Target, Ribonuclease VapC from Alphaproteobacteria: MIHVDTNVIIDVISADSAFYAKSSAALRTLMPGTAAIGPLVYAELATGTTKEDLDRALARLGLPLLSMSDRALYESGQAFAAYRKRGGTRERLLADFLIGAHALIDGTALLTRDPKRYQTAFPDLRVIEP

Starting minibinder: SESEEQRRARMRAWLLGLVKDLQKFAESGDLSWDEIQKLFANALEQVGLDLEEEVDAILEEGEKKNDPKEAFEKIHEIFAKL

This is the structural model for those sequences.
């Protein structure tokens, strides 16, 4: 499963996004049943809408919600700890590392407009840009 | 549960739908020719089809002529025969 980052979904849901065409086309090039979101992406999307509207939008986009494995959860914590040991600031939250670890451990790739967010912490993660 | 024929038909329908959607963005200018070429390459890789060079040649000619309608019609014909 290819995991989809929050920013790509916001682009497609937002009527006025400057990235609508690019993000819509990128999602369209994923075969039906091969893309999904994780719990942190769902939670971030939930800040801007009702549960009913969010679930309807995700169903229309063909993006099921997948659970995180114990391994992915553990590796997200390890990636965050390594970031802090390298002098990383508290501006990066553990949530950012959850998305990357979920895609790396339980998925095959991450579709995102922000590949640099994931490259240092997850050098083996395949990142796809819109 | 899905036969090979059913899987091939679903793949063909997906590719034909992609052609229609990307043609819209090419005609509006919302996506560049290079972006469209990358999107088709990604789709062909997912289905394991060795058509990238043929599709790239059609898109390159379409760009030179500034004729997305003709280019996408040719790609549609290729995918319709799958």

All structures here were computed, and every binding outcome was scored from those models rather than measured.

## Mutant 1: D21V, L44V

The binder mutations D21V and L44V reduced predicted binding relative to the starting design. D21, in the first helix, had formed a salt bridge with target R28, which valine cannot do. L44, in the second helix, had no consistent target contact. The mutant could not be placed reliably, so the lost charge pair was only a likely cause.

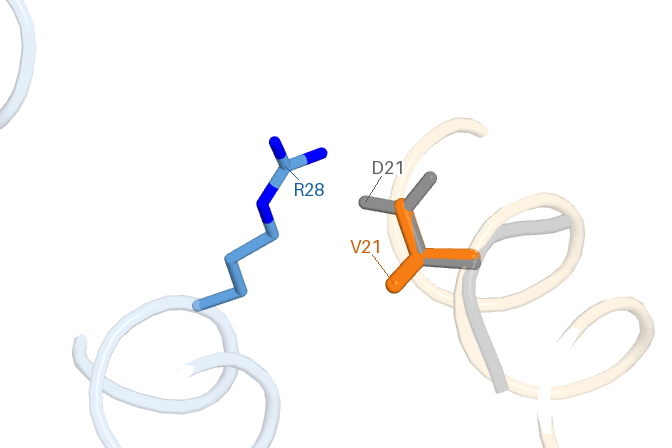
D21V beside target R28, with the old side chain gray, the new one orange and target residues blue. The close-ups each come from a single predicted structure, whose polar contacts are dashed; the text counts only contacts that most of the models share.

## Mutant 2: G17A, F25L

G17A and F25L, both in the first helix, came out behind the start in the prediction. G17 had only grazed target R28, while F25 had rested against target Y20, A21 and A25. Leucine may have covered that patch less well, but the binding geometry was uncertain and neither mutation was tested alone.

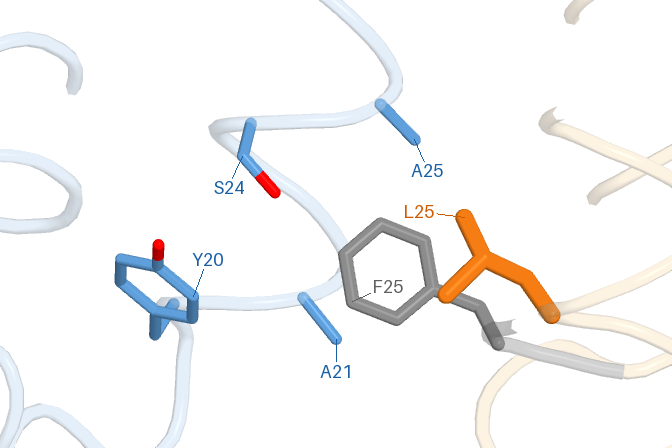
F25L with target Y20, A21, S24 and A25.

## Mutant 3: W14Y, Q46F

Pairing W14Y with Q46F was predicted to weaken binding. W14, in the first helix, had hydrogen-bonded to the backbone of target R28 and lain against T29 through P32. Q46, in the second, had bonded to the backbone of target T29 and M31. No dependable pose emerged; tyrosine's smaller ring or phenylalanine's lack of polar atoms could have mattered.

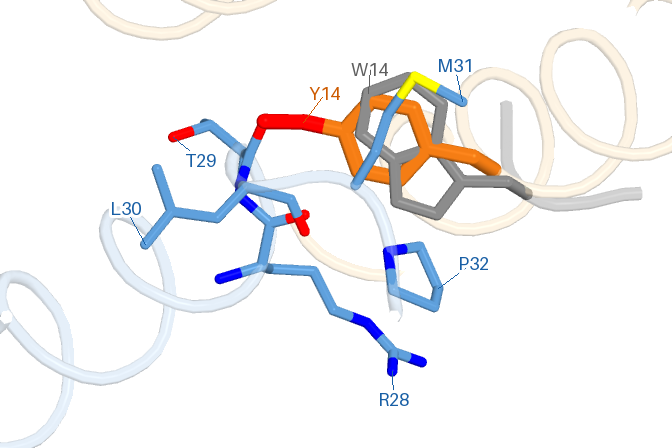
W14Y with target R28 through P32.

## Mutant 4: L31E

With L31E, predicted binding was reduced. This leucine, in the loop between the binder's helices, had packed against target A21 and K22. The mutant's placement was unresolved, but the result suggested that nonpolar contact was worth more here than an opposite charge near the lysine.

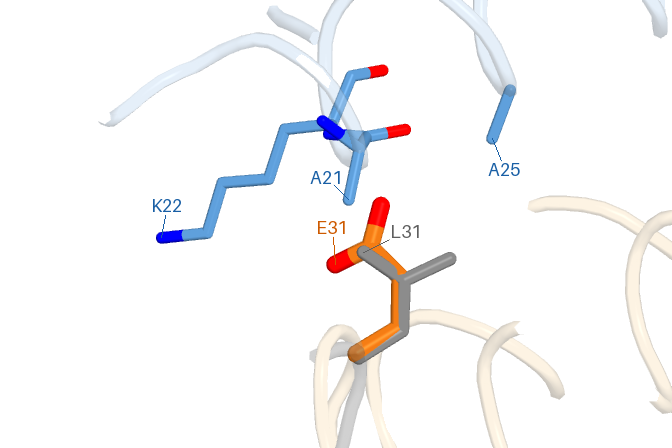
L31E laid onto the earlier design's pose, with target A21, K22 and A25.

## Mutant 5: Q46N

Q46N greatly improved predicted binding and became the running best. The asparagine kept the hydrogen bond to the target's T29 backbone, gave up the one to M31, bonded to R126 and touched I2. Elsewhere, binder R10 and M11 gained contact with target M31, and R10 bonded to the P32 backbone, while binder L18 and F25 lost some packing. Shortening the amide side chain by one carbon apparently let the binder settle differently.

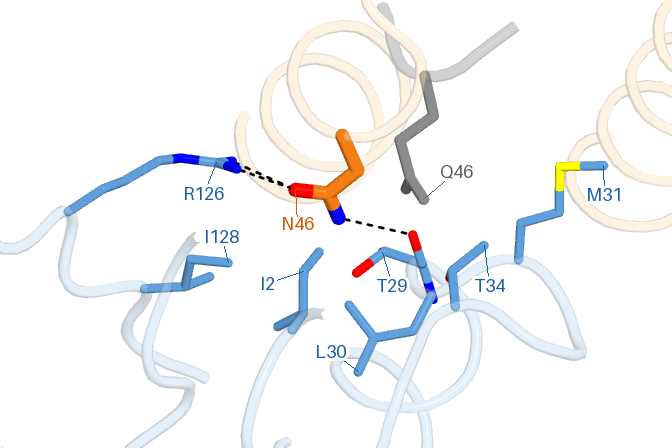
Q46N with target I2, T29, M31 and R126 among its neighbors.

## Mutant 6: G17Y, E35Y

Against the Q46N design, G17Y with E35Y fell behind in the prediction. Neither residue at binder position 17 made steady target contact. In the second helix, Y35 bonded to the backbone of target K22 and packed against K22 and P130, but E35's salt bridge to K22 was gone. The charge pair may have been worth more than its replacements.

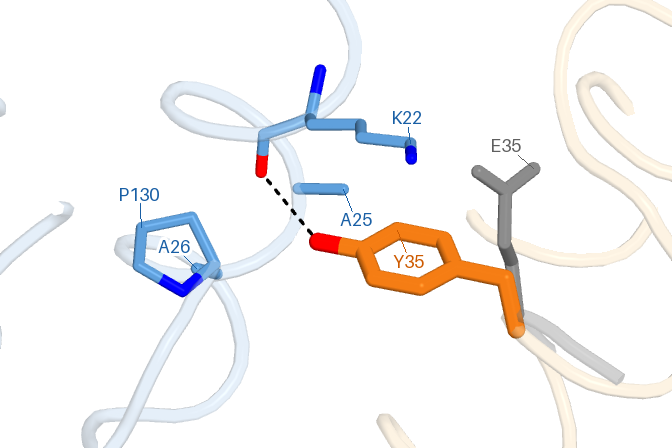
E35Y with target K22, A25, A26 and P130.

## Mutant 7: L18F, K38I

L18F and K38I together lowered predicted binding. In the first helix, F18 added target T29 to leucine's contact with R28. In the second, K38 had bonded to the backbone of target E129 and P130, whereas isoleucine made no lasting contact. Binder N46 also lost its bond to target R126. The extra packing seemingly did not repay these polar losses.

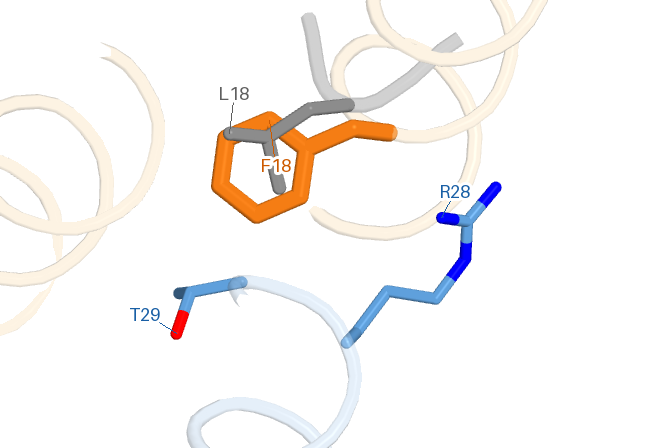
L18F with target R28 and T29.

## Mutant 8: W14A

W14A was predicted to weaken binding sharply. The tryptophan had spread across target T29, L30, M31 and P32, where a helix runs into a loop. Alanine's methyl group cannot span that surface, and no credible pose remained. Made alone, this mutation pointed to the large ring as an anchor.

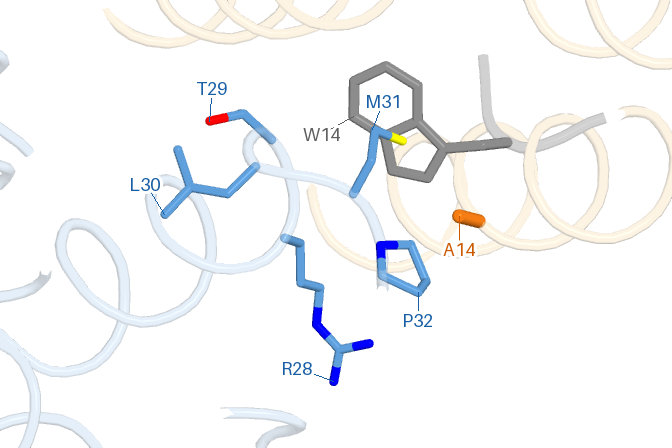
W14A with target R28 through P32.

## Mutant 9: E45K, N46E

E45K with N46E came out far behind in the prediction. E45, in the second helix, had formed a salt bridge with target R126, which lysine would tend to repel. Glutamate at 46 also lacked the amide donor that asparagine could offer the target backbone. With the complex poorly defined, both explanations remained inferences.

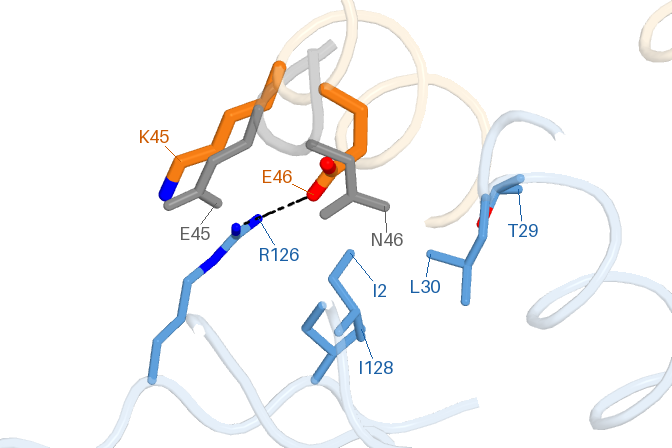
N46E and E45K with target I2, T29, L30, R126 and I128.

## Mutant 10: M11W, E45W

For M11W plus E45W, predicted binding was much reduced. W11, in the first helix, still touched target M31, and W45 still touched target R126, but without the salt bridge. Hydrogen bonds from binder R10, K38 and N46 were lost too. Bulk appeared a poor substitute for these polar links, despite added packing by binder F25 and L31.

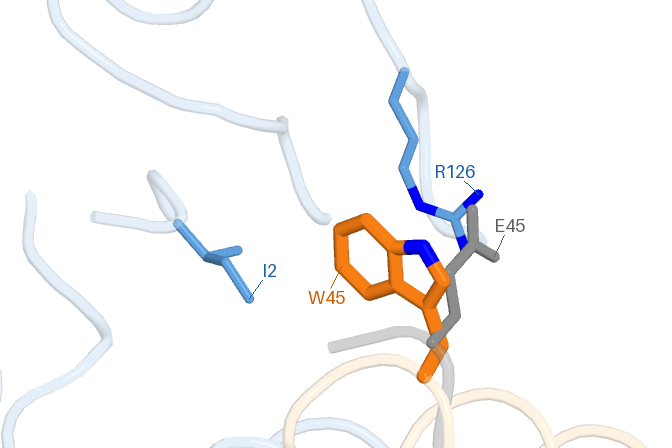
E45W with target I2 and R126.

## Mutant 11: N46H

N46H left predicted binding essentially unchanged and was not carried forward. In place of asparagine's links to target I2, T29 and R126, histidine packed against L30, M31 and T34 and bonded to T34 and the M31 backbone. The site evidently accepted another compact polar side chain with different partners.

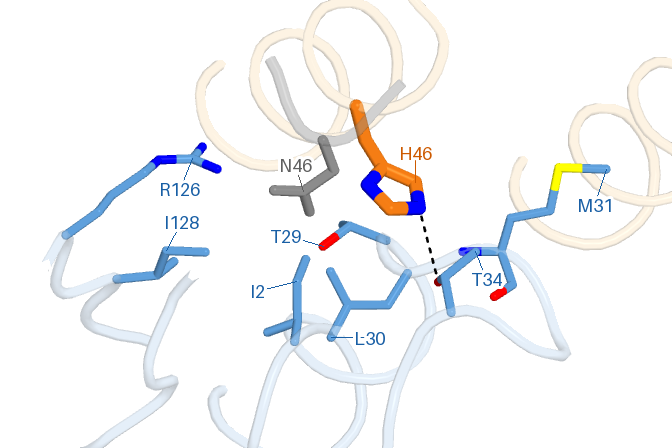
N46H with target I2, T29, L30, M31, T34 and R126.

## Mutant 12: L18Y, N42E

The combination of L18Y and N42E caused a large drop in predicted binding. L18 had leaned on target R28, while N42, in the second helix, had only brushed target T29, R126, I128 and E129. Tyrosine may have been too bulky, or glutamate ill suited beside I128 and acidic E129. The model gave no trustworthy arrangement to distinguish these.

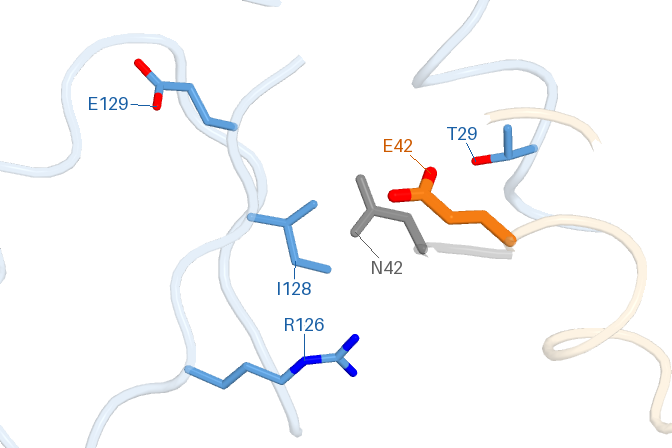
N42E with target T29, R126, I128 and E129.

## Mutant 13: E45S, N46Y

E45S and N46Y were predicted to weaken binding greatly. Serine could not maintain the salt bridge to target R126, and tyrosine was much larger than the asparagine that had fitted among target I2, T29 and R126. Either might explain why the binder found no clear position.

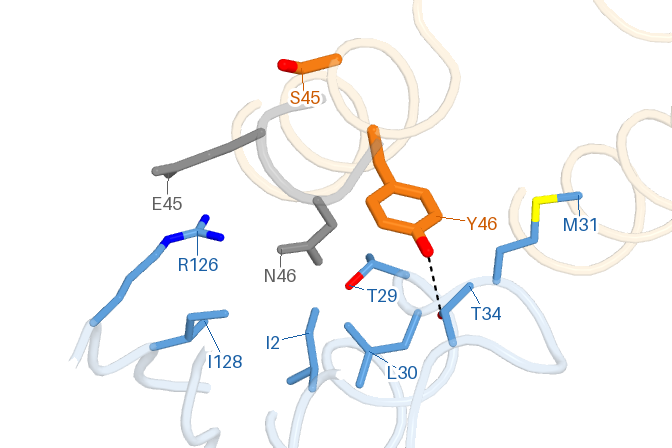
N46Y and E45S with target I2, T29, M31 and R126 among their neighbors.

## Mutant 14: L18I, A43D

L18I with A43D finished far behind the running best in the prediction. A43, in the second helix, had packed against target T29, so aspartate may have forced a charge into a tight spot. Isoleucine also altered the branching beside target R28. The mutant's docking was too uncertain to show new contacts.

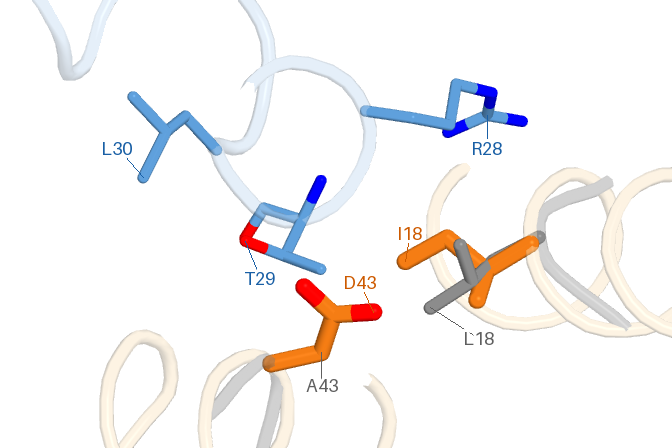
A43D and L18I laid onto the earlier design's pose, with target R28, T29 and L30.

## Mutant 15: L18Y, A43N

Predicted binding was strongly reduced by L18Y and A43N, again without a reliable pose. Even an uncharged replacement may have crowded the spot where A43 met target T29. However, L18Y, beside target R28, had also been part of mutant 12 and could itself have been responsible.

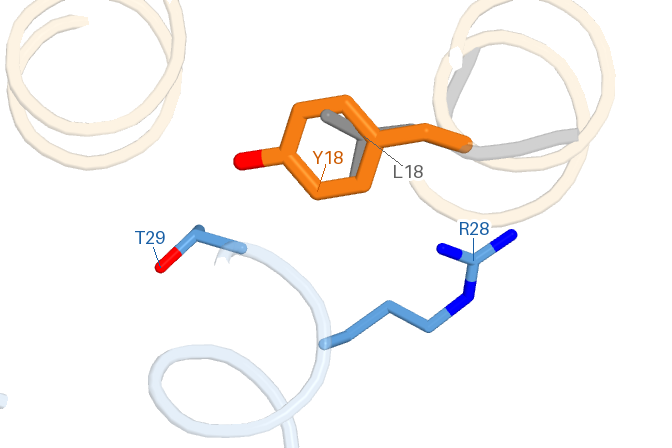
L18Y laid onto the earlier design's pose, with target R28 and T29.

## Mutant 16: L18M, L39N

L18M and L39N improved predicted binding, and both entered the running best. M18 reached target T29 as well as R28. N39, in the second helix, kept leucine's packing against target A25 and T29 and added a hydrogen bond to the A26 backbone. Binder L22 and F25 also gained contact with the target helix. Adding a polar bond without sacrificing packing plausibly helped, though the two mutations were not separated.

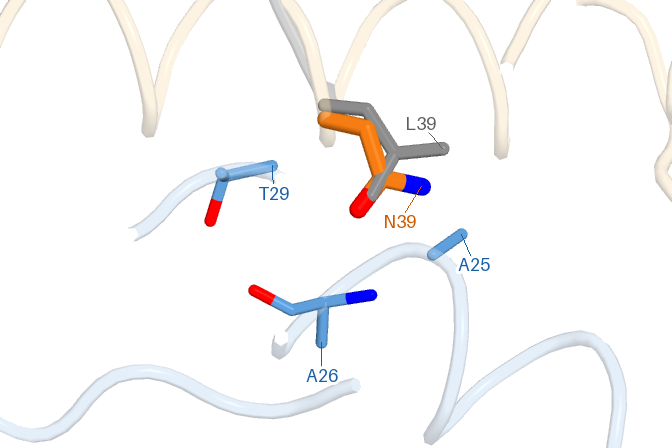
L39N with target A25, A26 and T29.

## Mutant 17: R7M, K38E

On this new background, R7M with K38E was predicted to weaken binding. Position 7, in the first helix, only skimmed target M31 with either residue. E38 lost lysine's bonds to the backbone of target E129 and P130 and made no stable contact. As with K38I, the target's acidic end seemed to prefer a positively charged hydrogen-bond donor.

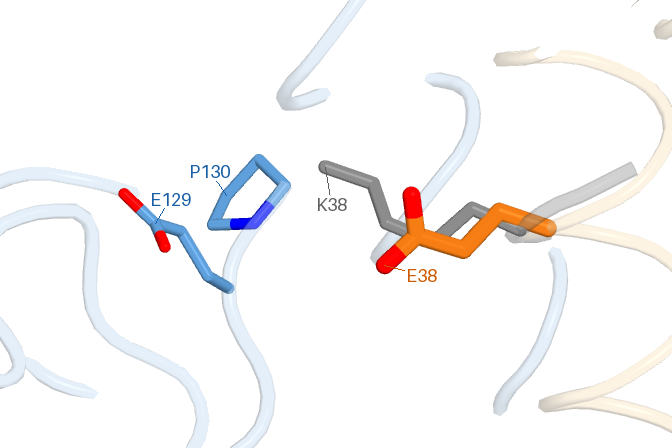
K38E with target E129 and P130.

## Mutant 18: M18L, N42L

M18L and N42L came out ahead in the prediction and were both kept. The restored L18 touched target R28 but no longer T29. Where N42 had made only glancing contact, L42 packed against target T29 and I128. Filling that partly nonpolar space was the likelier source of the gain, although N42L was not tested alone.

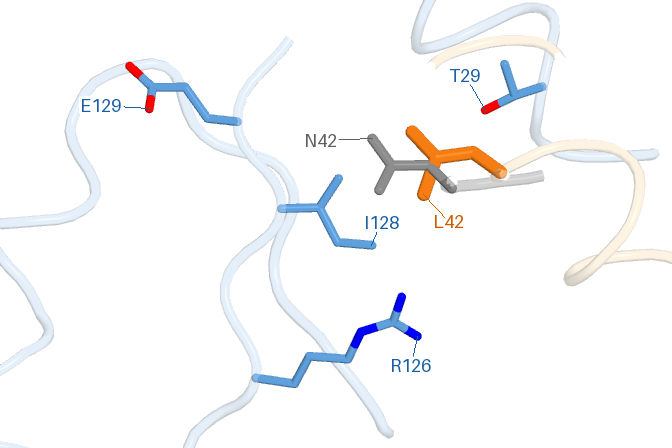
N42L with target T29, R126, I128 and E129.

## The best design

Mutant 18 was the best overall, with a confidently modelled interface and predicted binding far above the start. It carried L39N, N42L and Q46N.

Final sequence: SESEEQRRARMRAWLLGLVKDLQKFAESGDLSWDEIQKNFALALENVGLDLEEEVDAILEEGEKKNDPKEAFEKIHEIFAKL

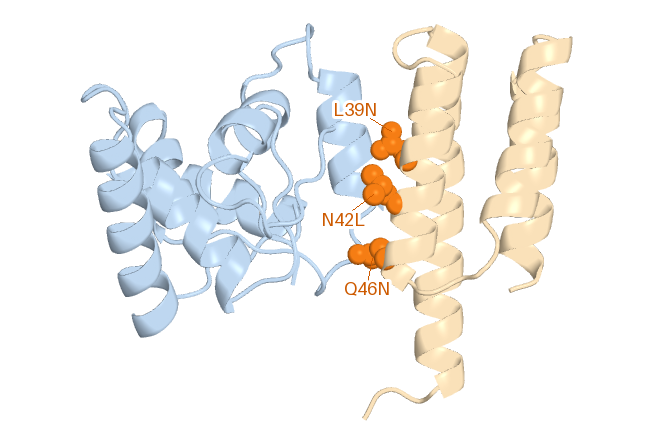
The final complex, with the target pale blue, the binder pale orange and side chains differing from the start as orange spheres.

## What the predictions favored

The predictions favored nonpolar cover along the target's Y20 to P32 stretch. Binder W14 supplied a large ring over R28 through P32, with R10, M11 and V47 around target M31. Binder L18, L22, F25 and L31 lined the target helix, while small A43 and larger L42 met target T29, the leucine also reaching I128.

The favored polar groups had specific partners. Acidic binder residues D21, E35 and E45 paired with target R28, K22 and R126, respectively, and binder K38 and N39 bonded to the backbone of target E129 and A26. Position 46 gave the clearest single gain and suited asparagine or histidine; in the final model, N46 bonded to target T34 and the M31 backbone.

The clearest changes to avoid were shrinking W14 to alanine and making L31 acidic. On the weaker evidence of paired mutations, the predictions also disfavored removing the salt bridges or K38, enlarging A43, acidifying position 42, and placing phenylalanine or tyrosine at 18 or 46.